User: The target is an OmpA family protein from Vibrio.

Target sequence: VSDIYALLNIDNQFAVDSAEIHPKYMGHLAEAAYILRDHPNLSLVVTGHADATGTPDYNQKLAQARAEQVKRYLTVFGITSERVTTKSVGDNLPLYEGETSAVRLTNRRVSIEVISPNSDSDSSINRNPTAGGAL

Starting binder: SDYYESARALRLQYYALIAQINNAIRKVEKDPDKKKRLKKIRKRFKKYYKKASKRIKKEEDYDEVLTKAFDEALDILDEIEAILQ

Expert: All structures and binding effects here are predicted by computation rather than measured.

User: What do L12N and L17Q do in the first round?

Expert: Predicted binding is much weaker. On the binder's first helix, Leu12 originally rests against target Ala30, Tyr34 and Phe77, while Leu17 only grazes Val76. With both polar, no reliable binding pose emerges. Lost hydrophobic contact is a likely cause, though neither change is isolated.

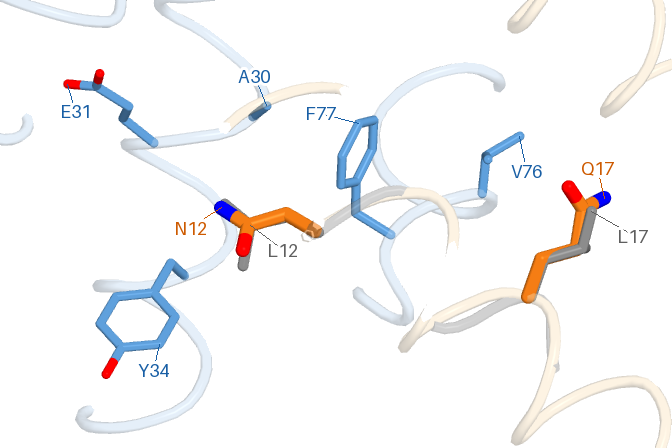
L12N and L17Q overlaid on the earlier pose, with old side chains gray, new ones orange, and target residues, including Tyr34 and Phe77, blue. Only one of the repeated predictions is pictured each time, with dashes for its possible hydrogen bonds; the description keeps to bonds found in a majority of the models.

User: What about A16V?

Expert: It comes out far behind the start in the prediction. Binder Ala16 lies against target Phe77, and the valine variant cannot be placed with confidence. The spot may be too tight for a branched side chain.

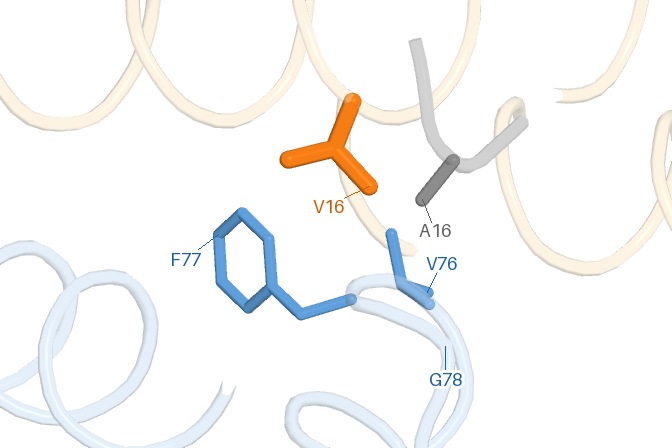
A16V beside target Val76, Phe77 and Gly78.

User: And A9F with D78S?

Expert: The pair is predicted to be very damaging. Binder Ala9 skims target Met26, Gly27, Ala30 and Phe77, while Asp78, on the third helix, forms a salt bridge with target Arg72. The variant has no dependable pose, perhaps through crowding by the ring, loss of the charge pair, or both.

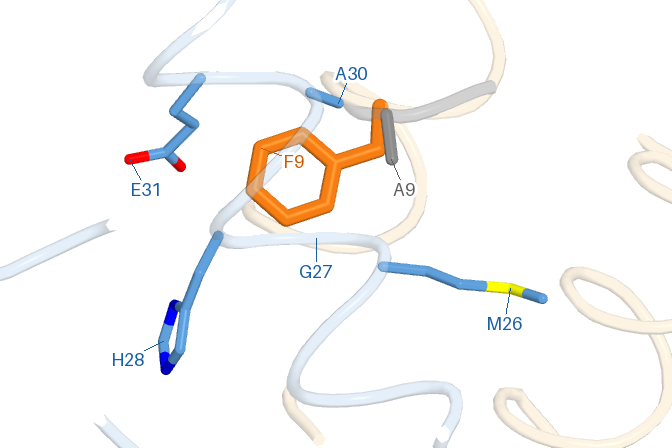
A9F overlaid on the earlier pose near target Met26, Gly27 and Ala30.

User: How do A16E and L77E fare?

Expert: Predicted binding is sharply reduced. Binder Ala16 and Leu77 cover target Phe77 and Val76, respectively, and with glutamates there the pose becomes uncertain. Burying charge against these nonpolar residues is probably costly.

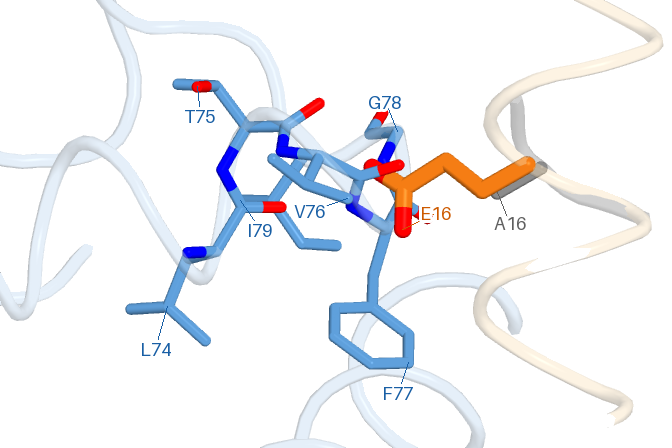
A16E overlaid on the earlier pose near target Val76 and Phe77.

User: What happens with E5Q and L12S?

Expert: Predicted binding is weaker. Binder Glu5 only brushes target Lys24, Gly27 and His28, whereas Leu12 sits on a hydrophobic patch that a small, polar serine would presumably cover poorly. No trustworthy pose results, and either change could contribute.

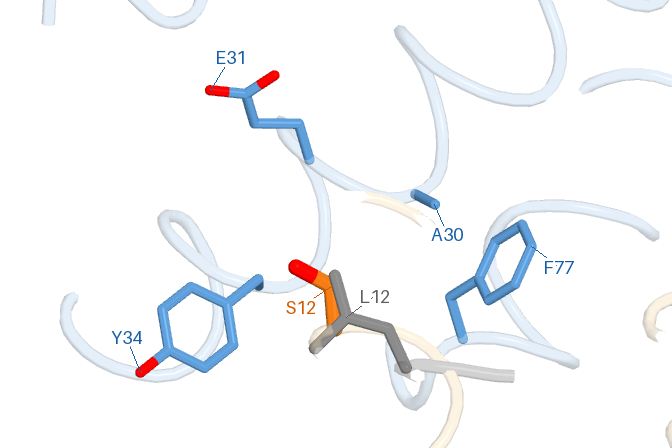
L12S near target Ala30, Tyr34 and Phe77.

User: What does L74W do?

Expert: It comes out behind in the prediction. Binder Leu74 leans on target Arg72, but the tryptophan variant has no settled placement. Its double ring may be too bulky here.

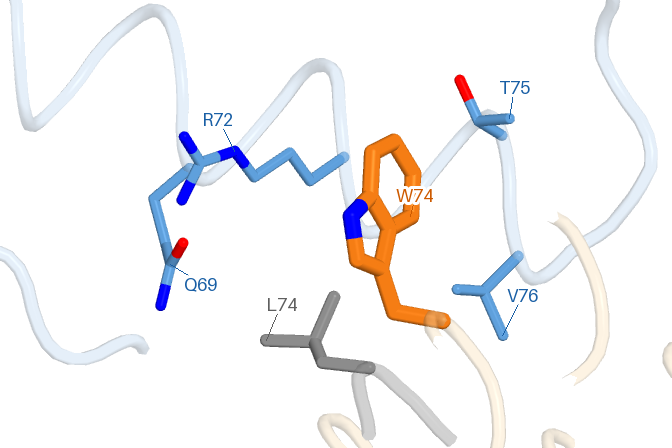
L74W near target Gln69, Arg72 and Val76.

User: And E5N with L74Y?

Expert: Together they are predicted to be highly damaging. They alter binder Glu5 at the interface's edge and Leu74 against target Arg72, leaving the pose unresolved. Tyrosine's hydroxyl might be awkward to bury, but its effect cannot be separated from the lost charge.

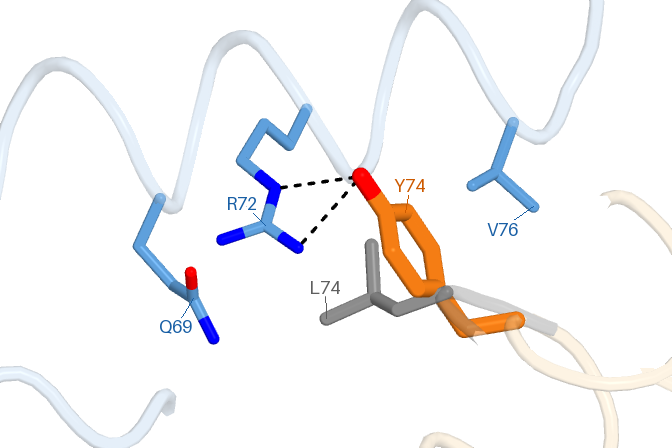
L74Y beside target Gln69, Arg72 and Val76.

User: What about D2S and A9L?

Expert: Predicted binding is stronger, making this the current lead. Where binder Ala9 hardly reaches the target, Leu9 nestles against Met26 and Gly27. Binder position 2, in a loop, makes no lasting contact either way, so better filling at position 9 is plausible, though not isolated.

Elsewhere, binder Gln13 trades contact with target Val76 for a hydrogen bond to Tyr73. Binder Thr67 meets and hydrogen-bonds to target Glu20, and binder Leu12 leaves target Ala30.

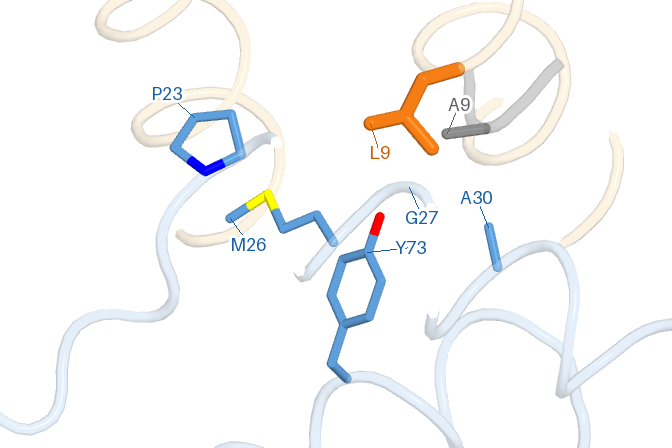
A9L beside target Met26 and Gly27.

User: With both carried forward, what does T67F do?

Expert: Predicted binding is reduced. Binder Phe67 touches target Glu20, Pro23 and Met26 but gives up threonine's hydrogen bond. Binder Gln13 also loses its bond to target Tyr73, and binder Leu12 and Leu66 part from target Tyr34 and Pro23. These losses may outweigh the ring's contacts and some added packing on target Val76.

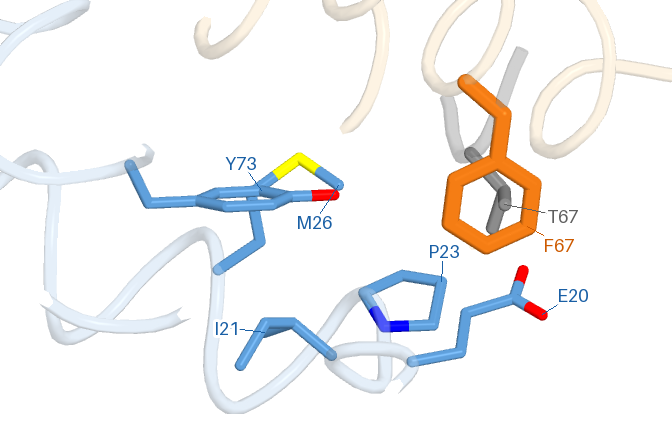
T67F near target Glu20, Pro23 and Met26.

User: How does D63E fare?

Expert: It comes out far behind the current lead in the prediction. Both aspartate and the longer glutamate rest on target Pro23. Shifts elsewhere resemble those of the previous round, so the contacts do not explain a drop this large.

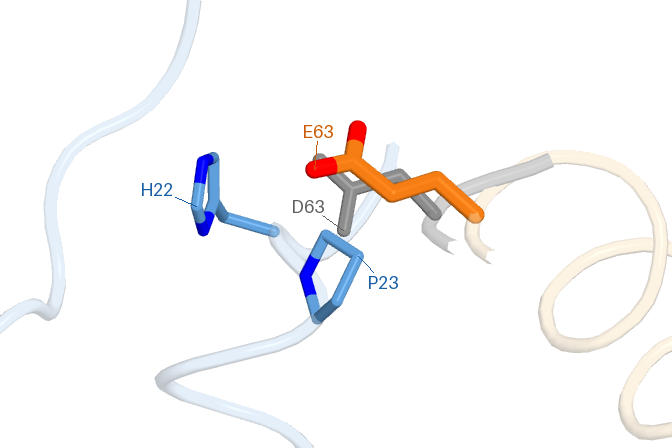
D63E beside target His22 and Pro23.

User: And Q13L with A73L?

Expert: Predicted binding is far weaker. Binder Gln13 hydrogen-bonds to target Tyr73 and lies against it and Phe77, while binder Ala73 meets target Val76. The variant lacks a reliable pose. Leucine cannot make that hydrogen bond and may overfill the alanine's space.

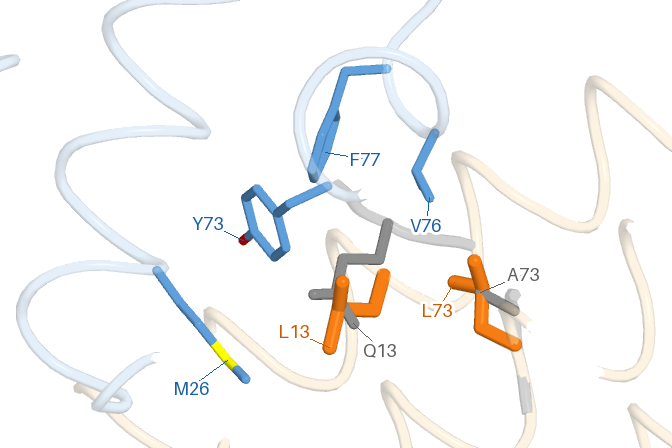
Q13L and A73L near target Tyr73, Val76 and Phe77.

User: What does K40D do?

Expert: It is predicted to be tolerated, with no real gain, so the current lead stays. Neither residue at this second-helix position holds a target contact, which probably explains why reversing the charge matters little.

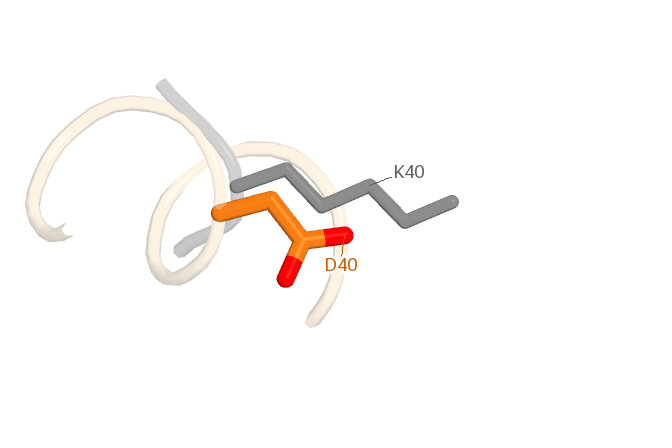
K40D, with no target residue close enough to draw.

User: What about D63S and L77N?

Expert: Predicted binding is greatly reduced. Binder Asp63 and Leu77 contact target Pro23 and Val76, respectively, and the variant cannot be confidently positioned. Asparagine is probably a poor partner for valine, though the serine may also matter.

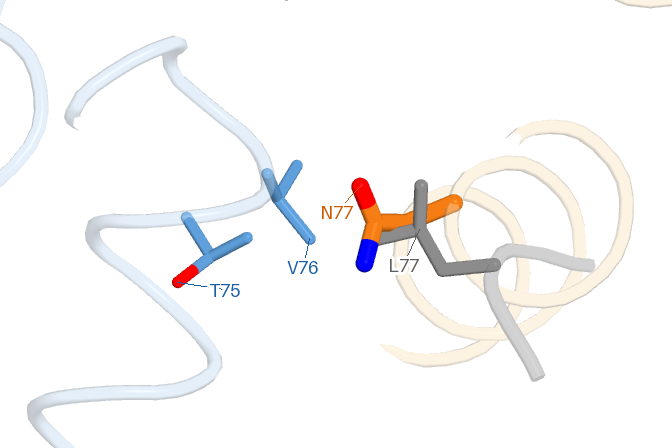
L77N beside target Thr75 and Val76.

User: How does L74F fare?

Expert: It comes out ahead in the prediction and becomes the current lead. Binder Leu74 reaches only target Arg72, whereas Phe74 spans Arg72, Tyr73 and Val76. A plain ring may fit where the bulkier tryptophan and more polar tyrosine do not, although those appear in an earlier background, tyrosine with a second change.

Binder Phe70 gains target Phe77, and binder Gln13 swaps its Tyr73 hydrogen bond for contact with Val76. Binder Leu12 and Leu66 lose target Tyr34 and Pro23.

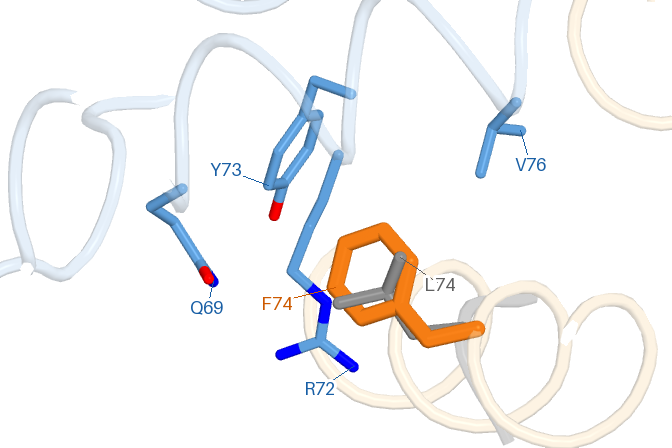
L74F beside target Arg72, Tyr73 and Val76.

User: What does T67F do in this background?

Expert: Here it is predicted to be advantageous, and it joins the current lead. Binder position 67 exchanges a hydrogen bond to target Glu20 for packing against Met26, a good partner for aromatic rings. The contacts lost elsewhere in the earlier T67F round are already absent, so the ring may now cost less.

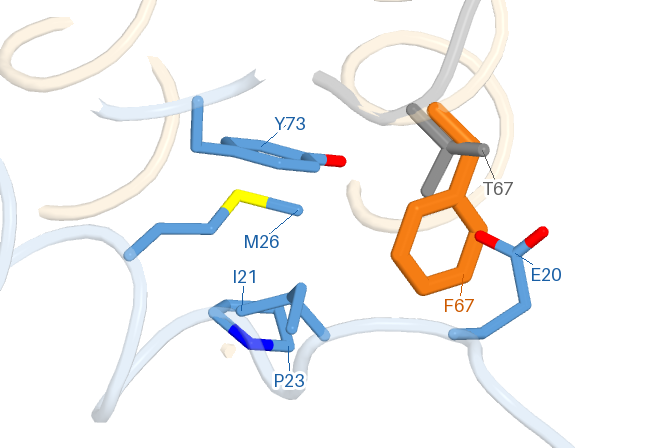
T67F near target Glu20, Met26 and Tyr73.

User: And L77I?

Expert: Predicted binding is essentially unchanged, and the binder keeps Leu77. Both side chains cover target Thr75 and Val76, suggesting that either hydrophobic shape serves.

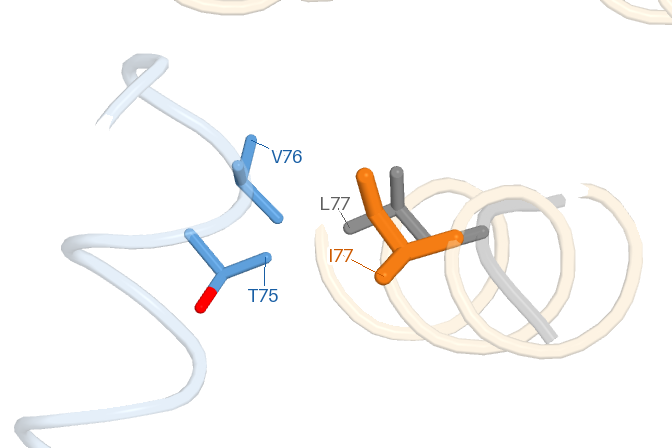
L77I beside target Thr75 and Val76.

User: What happens with L9K?

Expert: It is predicted to be severely damaging. Binder Leu9 presses on target Met26, and lysine leaves no convincing pose. Its charge is probably hard to bury there.

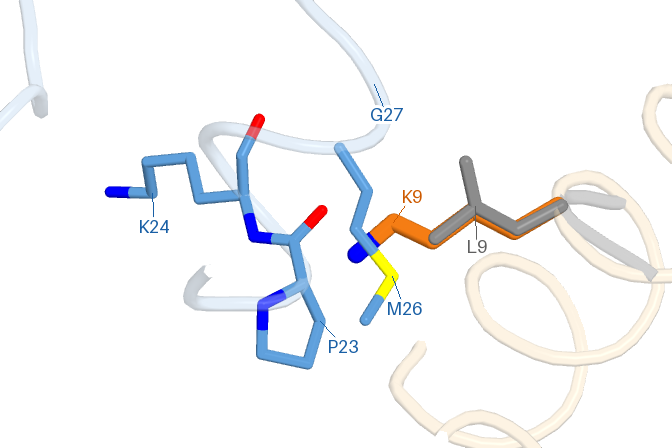
L9K overlaid on the earlier pose near target Lys24, Met26 and Gly27.

User: And L9N?

Expert: Predicted binding is weaker, so Leu9 stays. Binder Asn9 only grazes target Met26, Gly27, Ala30 and Phe77, much as the original alanine does. It apparently cannot replace leucine's nonpolar packing.

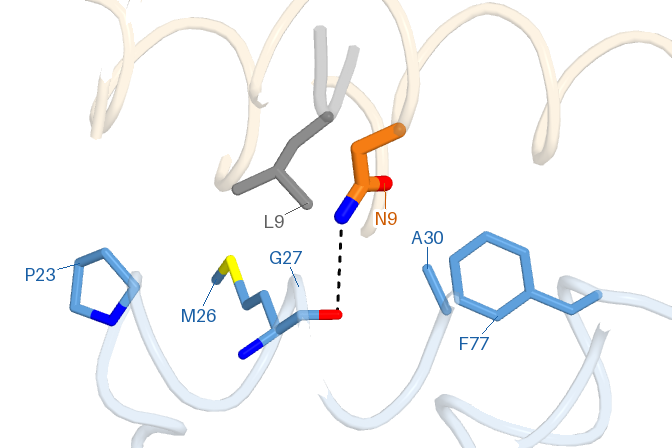
L9N near target Met26, Gly27, Ala30 and Phe77.

User: Which design is best overall?

Expert: The one carrying D2S, A9L, T67F and L74F comes out far ahead of the start in the prediction, with a confidently modelled interface.

Its sequence: SSYYESARLLRLQYYALIAQINNAIRKVEKDPDKKKRLKKIRKRFKKYYKKASKRIKKEEDYDEVLFKAFDEAFDILDEIEAILQ

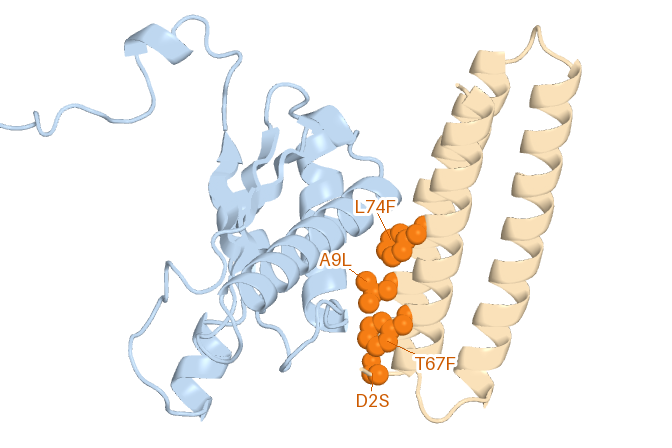
The final complex, with the target pale blue, the binder pale orange and side chains that differ from the start as orange spheres.

User: What does this target want from a binder?

Expert: The predictions favor hydrophobic coverage of target Met26, Tyr73, Val76 and Phe77 by the binder's first and third helices. Binder Leu9 and Phe67 cover Met26, Phe70 touches all four, and Phe74 stretches from target Arg72 to Val76. Phe67 is favored only once Phe74 is present, and binder position 77 accepts leucine or isoleucine.

Small alanine appears to suit binder position 16 and, less certainly, 73. Around this core, binder Gln13 meets target Val76, binder Gln20 hydrogen-bonds to the backbone of target Thr75 and Val76, and binder Asp63 rests on target Pro23.

On the binder, the predictions disfavor lysine or asparagine at 9, valine at 16, glutamate at 63 and tryptophan at 74. Paired changes also argue, more tentatively, against polar or charged residues at 77 and polar ones at 12.